A minibinder for the molybdopterin synthase sulfur carrier subunit

The target was a bacterial molybdopterin synthase sulfur carrier subunit.

Target sequence: MVEAKVQFFGPVRGIVRKKEQIVVLDDGATLRGLLEELGRSNGPEFQCYIVVEGATLNPALLVALNGQSVDRIQNLDTPLPHGSVVDVMLAVPIKGG

Starting binder: DNEIEEYIEDVKKIIKILTQAIAQLYNMLAKLLDAGPDDEESKKLIKEIIKEIKIKIERKKQWKEILAELNQ

A model of the two together, with the target as the first chain:
Amino acid sequence: MVEAKVQFFGPVRGIVRKKEQIVVLDDGATLRGLLEELGRSNGPEFQCYIVVEGATLNPALLVALNGQSVDRIQNLDTPLPHGSVVDVMLAVPIKGG
Amino acid sequence: DNEIEEYIEDVKKIIKILTQAIAQLYNMLAKLLDAGPDDEESKKLIKEIIKEIKIKIERKKQWKEILAELNQ
Repeated sequence: MVEAKVQFFGPVRGIVRKKEQIVVLDDGATLRGLLEELGRSNGPEFQCYIVVEGATLNPALLVALNGQSVDRIQNLDTPLPHGSVVDVMLAVPIKGG
Repeated sequence: DNEIEEYIEDVKKIIKILTQAIAQLYNMLAKLLDAGPDDEESKKLIKEIIKEIKIKIERKKQWKEILAELNQ
């Protein structure tokens, strides 16, 4: 089993209504699998940000794995080491004008 | 006010991660251009990386404006 600690920063906290979440996944789980689980567990408003067209992450979402930003273009299928820390935030300021 | 200070620190985190993402995208772009690929998949990837850099630079600017307003 792989355990990951998910931390939420900024306006996304208003959507998920938590600062952190522990996720346990099967061995070999990827960042994609983690994000899909977060979409399932955090309700439809957050799930809209997880929607992936052609396996790419919504550009409004900003993700870091163990302090390193994750490029949404190429890195979602990276296996998660046990004990990974995943930071999740919105790349887009909520105030549109 | 603890909530405002926490939000300021969250915005600083977002800016830090965007800065790191931009640097990573520039590194990817530099490596691709240095290798000189001419296949269509590589050309498409180069275009997508450039687009992503431009978007992230604009988002970083927006967050920096928010941070400046919060610190007034």

None of these binders was made or assayed; all structures and effects on binding are computed predictions.

Trial 1 made the replacement L18E and left predicted binding about the same. Leu18, on the binder's first helix, lay against the target's Leu62, and glutamate kept that contact, perhaps through its methylene groups. The starting design remained the reference, the best design so far and the basis for the next trial.

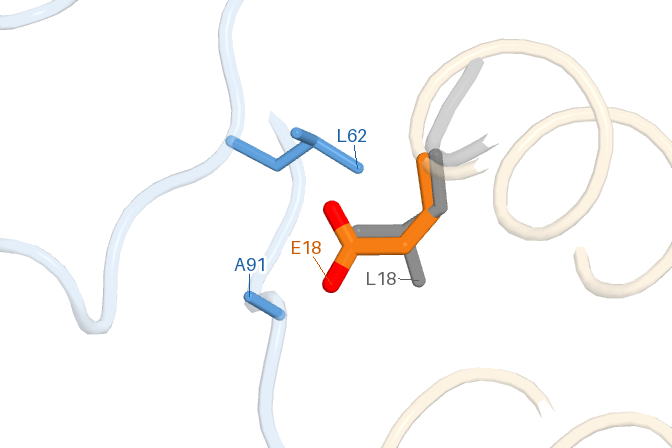
L18E near the target's Leu62 and Ala91, with the old side chain in gray, the new one in orange and target residues in blue. In every panel, a dashed line is a polar contact in that particular model; a bond that most other predictions lack is treated as absent in the text.

In trial 2, I14A was predicted to bind much more weakly and was dropped. Ile14, also on the first helix, rested on the target's Met89. Alanine still reached it, but the binder's Ile17 no longer did, and the salt bridge from the binder's Asp10 to the target's Arg13 was lost. A methyl group probably filled too little of this hydrophobic site to keep the helix seated.

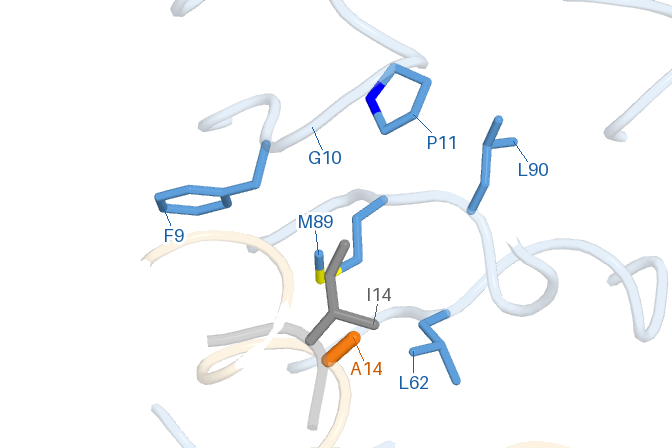
I14A with the target's Phe9, Leu62 and Met89.

Trial 3, I14Q, was expected to reduce affinity sharply and was also discarded. No reliable bound arrangement emerged, so new contacts could not be assessed. Glutamine has more bulk than alanine, but its polar amide was presumably a poor substitute for isoleucine beside the target's Met89.

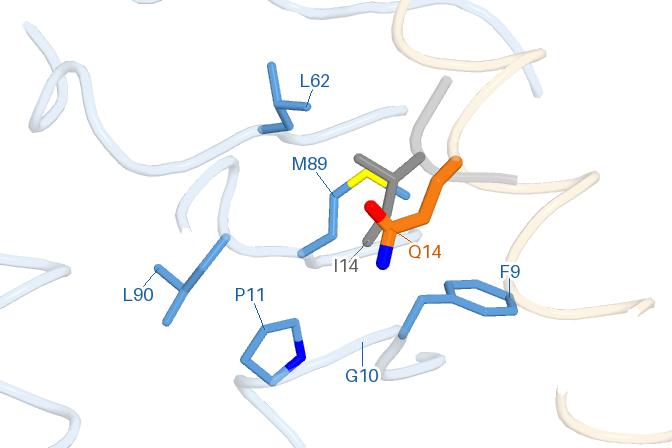
I14Q among the target's Phe9, Leu62 and Met89.

L45F, in trial 4, had essentially no predicted effect. Leu45 on the second helix only grazed the target's Ile73, while the larger phenylalanine settled against it. Elsewhere, the binder's Arg59 lost touch with the target's Ala91. The extra hydrophobic contact brought no net benefit, and the reference was unchanged.

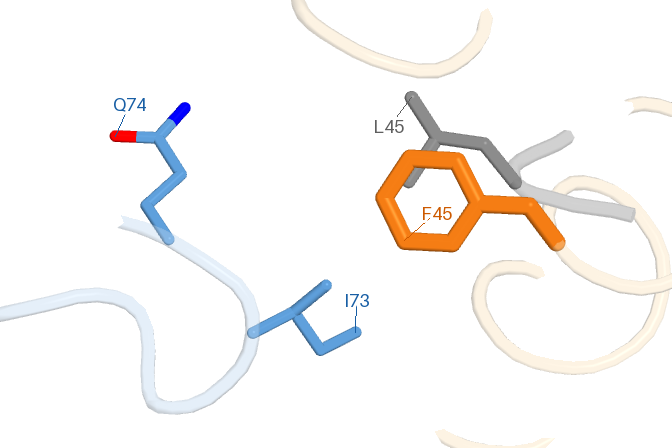
L45F beside the target's Ile73 and Gln74.

For D10P in trial 5, the predicted effect was strongly negative. Asp10 on the first helix lay against the target's Phe9 and Gly10, hydrogen-bonded to the Gly10 backbone and formed a salt bridge with Arg13. Proline merely brushed Gly10, and the binder's Glu6 lost its salt bridges to the target's Arg13 and Lys19. Removing the carboxylate probably undid this polar network, and proline, which lacks a backbone NH, may also have distorted the helix. Aspartate was kept.

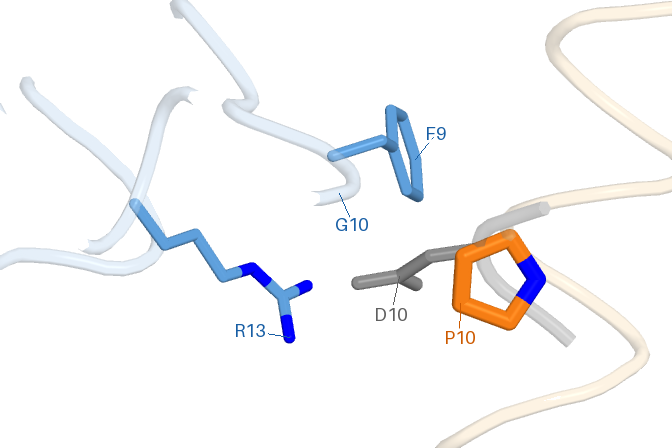
D10P with the target's Phe9, Gly10 and Arg13.

Trial 6 introduced Q24R, with little change in expected affinity. Gln24, farther along the first helix, touched and hydrogen-bonded to Ser69 in a target loop. Arginine gave this up for a salt bridge with the target's Asp71. One polar interaction apparently compensated for the other, and the replacement was not adopted.

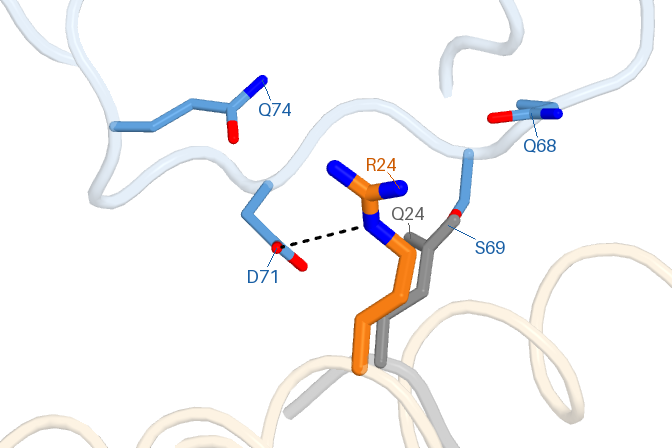
Q24R near the target's Ser69 and Asp71.

With I14W in trial 7, predicted binding was far weaker. The contact between Ile14 and the target's Met89 gave way to a model with no dependable placement of the binder. Tryptophan is hydrophobic, so its size and rigid shape were the likelier difficulty. The reference kept isoleucine.

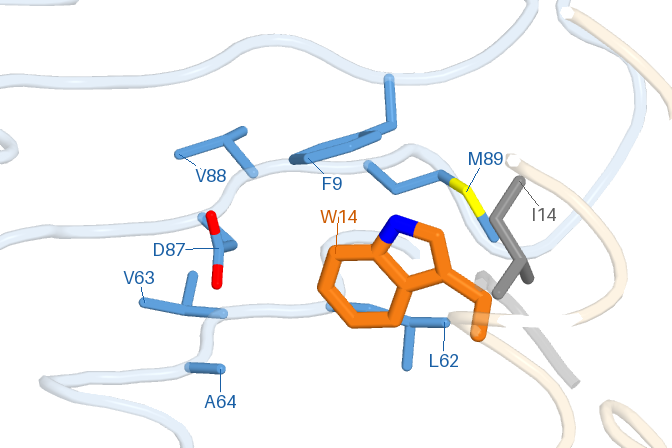
I14W with the target's Phe9, Leu62, Ala64 and Met89.

Trial 8 examined Y7E, whose predicted effect was neutral. Tyr7, early in the first helix, covered the target's Gly10 and Pro11, whereas glutamate made no lasting contact. The ring therefore seemed dispensable, though removing it offered no reason to change the reference.

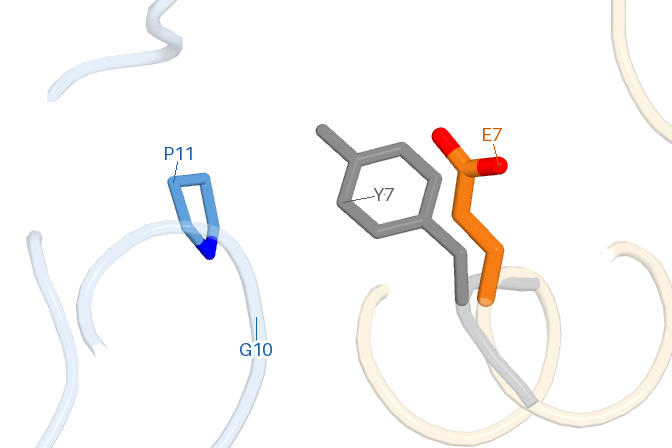
Y7E beside the target's Gly10 and Pro11.

In trial 9, E52L was predicted to bind about as tightly as the reference and was set aside. Glu52 on the second helix lay along the target's Arg72 and paired with its charge. Leucine only skimmed the target's Pro59, Asp71 and Ile73. The salt bridge may have been worth little, as is common for ion pairs exposed to water.

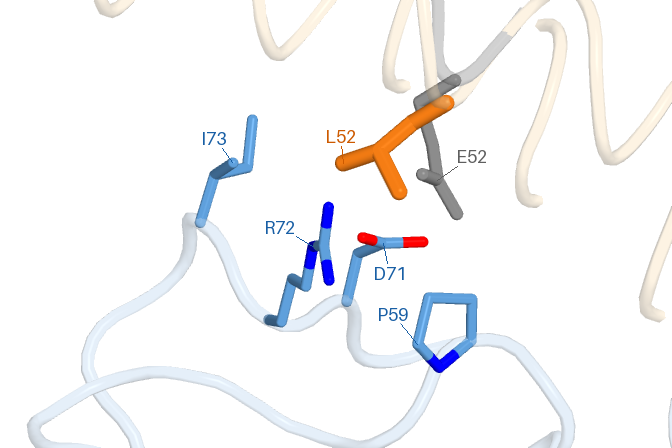
E52L with the target's Pro59, Asp71, Arg72 and Ile73.

D1S, in trial 10, was expected to enhance affinity and became the new reference. Neither aspartate nor serine at the binder's N-terminus made persistent contact with the target, so the contacts did not explain the gain.

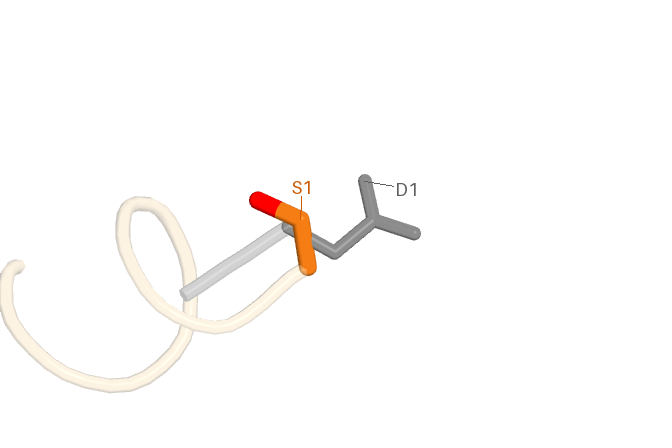
D1S, with no target residue close enough to be drawn.

Trial 11 added L25E to this reference, and predicted binding scarcely moved. Leu25 on the first helix leaned on the target's Asp71, and glutamate put a second negative charge close to it. Any repulsion may have been softened by water or by the flexibility of the side chain. The replacement was not carried forward.

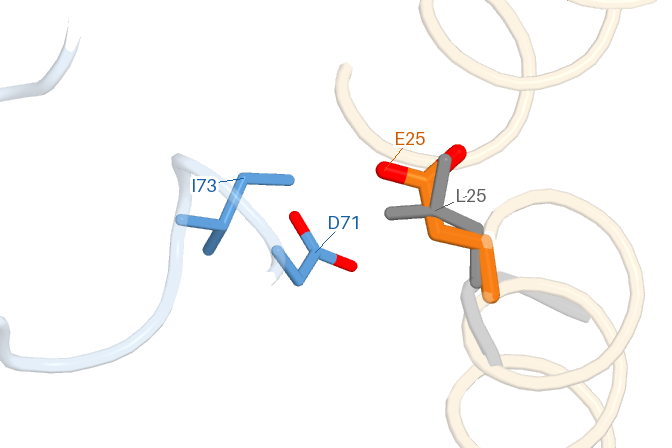
L25E near the target's Asp71 and Ile73.

In trial 12, R59W was predicted to bind more tightly. Arg59 on the binder's second helix had rested against the target's Ala91 and Val92. Tryptophan kept both and also reached Pro59, Ala60 and Pro93 of the target. These residues are all nonpolar, so a broad indole ring plausibly suited them better than a charged guanidinium group.

The surrounding contacts shifted too. The binder's Lys56 gained a hydrogen bond to the backbone of the target's Pro59, its Lys13 reached Met89, and its Met28 met Asp71. Meanwhile, the binder's Leu25, Glu48 and Ile66 lost contact with the target's Asp71, Ile73 and Pro93, respectively. D1S+R59W became the reference.

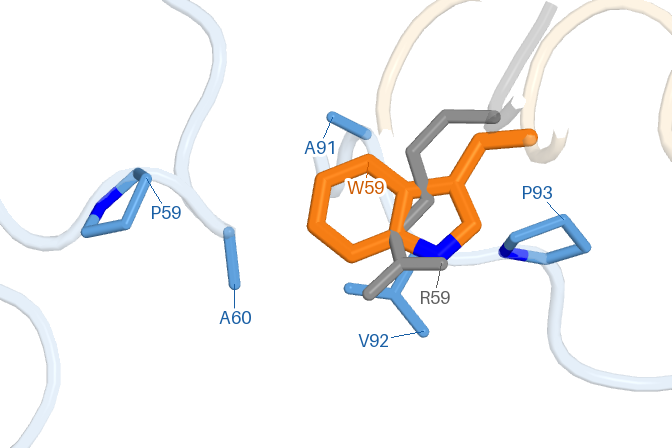
R59W with the target's Pro59, Ala60, Ala91, Val92 and Pro93.

The predicted effect of D10I in trial 13 was negative, and it was rejected. Isoleucine retained Asp10's contact with the target's Phe9 but could provide neither the hydrogen bond to Gly10 nor the salt bridge to Arg13. The binder's Glu6 also parted from the target's Lys19, and its Tyr7 from Gly10 and Pro11. This suggested that proline's earlier result reflected more than helix distortion.

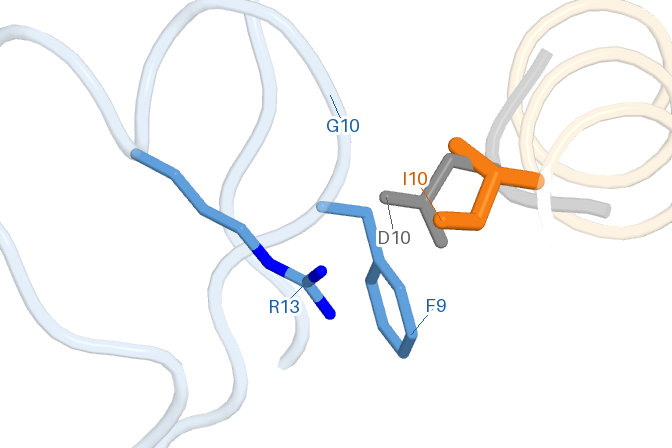
D10I beside the target's Phe9, Gly10 and Arg13.

Trial 14, Q24I, left expected affinity roughly where it was. Isoleucine exchanged Gln24's hydrogen bonds to the target's Ser69 for nonpolar contact with Ser69 and Asp71. Together with the arginine result, this implied that the position did not depend on those hydrogen bonds. The reference stood.

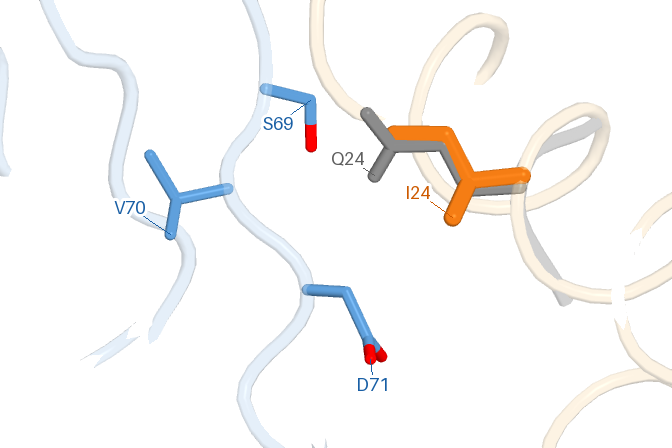
Q24I with the target's Ser69, Val70 and Asp71.

Trial 15 applied I14W to the D1S+R59W reference, and predicted binding was again much weaker. This time a bound arrangement was obtained, with tryptophan touching the target's Phe9 and Gly10 as well as Ile14's partner, Met89. However, the binder's Glu6 lost its salt bridge to the target's Arg13, and its Tyr7 left Gly10 and Pro11. The ring probably made room for itself by displacing the start of the helix. Isoleucine stayed.

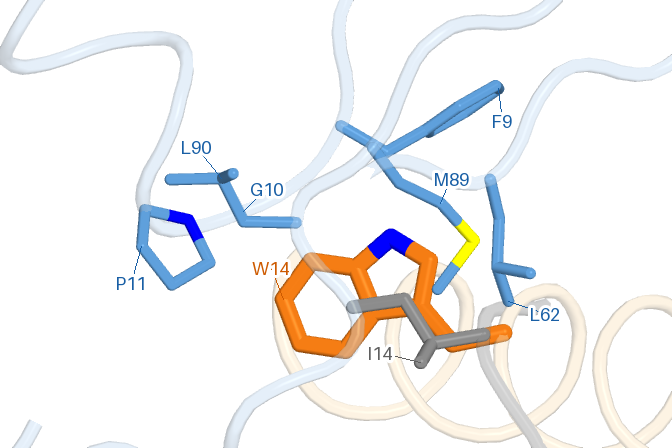
I14W with the target's Phe9, Gly10, Pro11 and Met89.

In trial 16, D10M was expected to reduce affinity and was not kept. Methionine preserved Asp10's contact with the target's Phe9 and Gly10, but not the hydrogen bond or the salt bridge. The binder's Glu6 separated from the target's Arg13, and its Tyr7 from Gly10 and Pro11. As with proline and isoleucine, the missing carboxylate was the likely cause.

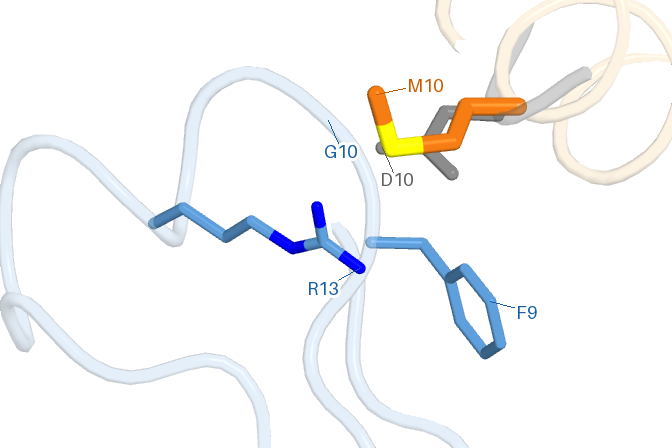
D10M near the target's Phe9, Gly10 and Arg13.

The best design overall was D1S+R59W. It was predicted to bind far more tightly than the starting design, and its interface was modelled with confidence.

Final binder: SNEIEEYIEDVKKIIKILTQAIAQLYNMLAKLLDAGPDDEESKKLIKEIIKEIKIKIEWKKQWKEILAELNQ

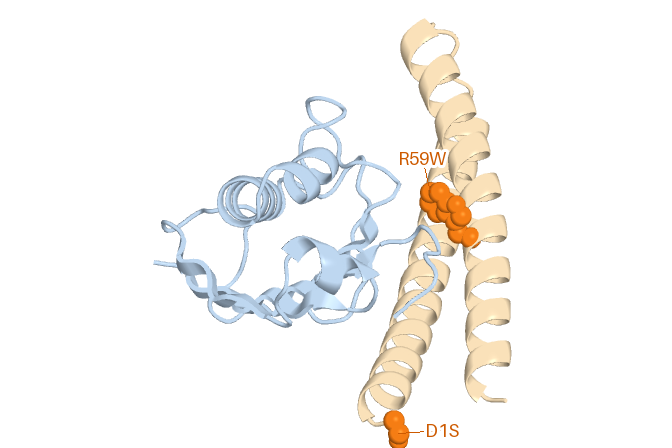
The whole final complex, with the target in pale blue, the binder in pale orange and side chains that differ from the start as orange spheres.

For this target, the predictions favored a first helix anchored at binder positions 10 and 14. Position 10 was best served by aspartate, which engaged the target's Gly10 backbone and Arg13. Position 14 called for a medium-sized hydrophobic side chain, isoleucine, against the target's Met89. On the second helix, tryptophan was favored over arginine at position 59, where it covered the nonpolar surface formed by the target's Pro59, Ala60 and Ala91 to Pro93. Serine was preferred at position 1 for reasons the contacts did not reveal.

Several other binder residues contributed to the modelled interface but were never varied. They included Glu6 against the target's Arg13 and Lys19, Lys13 against Asp87, Ile17 against Leu62, Ala64 and Met89, and Trp63 against Pro11 and Ala91 to Pro93. Binder positions 7, 18, 24, 25, 45 and 52 tolerated the replacements tried without predicted gain. The changes to avoid, according to the predictions, were nonpolar residues at position 10, proline above all, and small, polar or very bulky residues at position 14.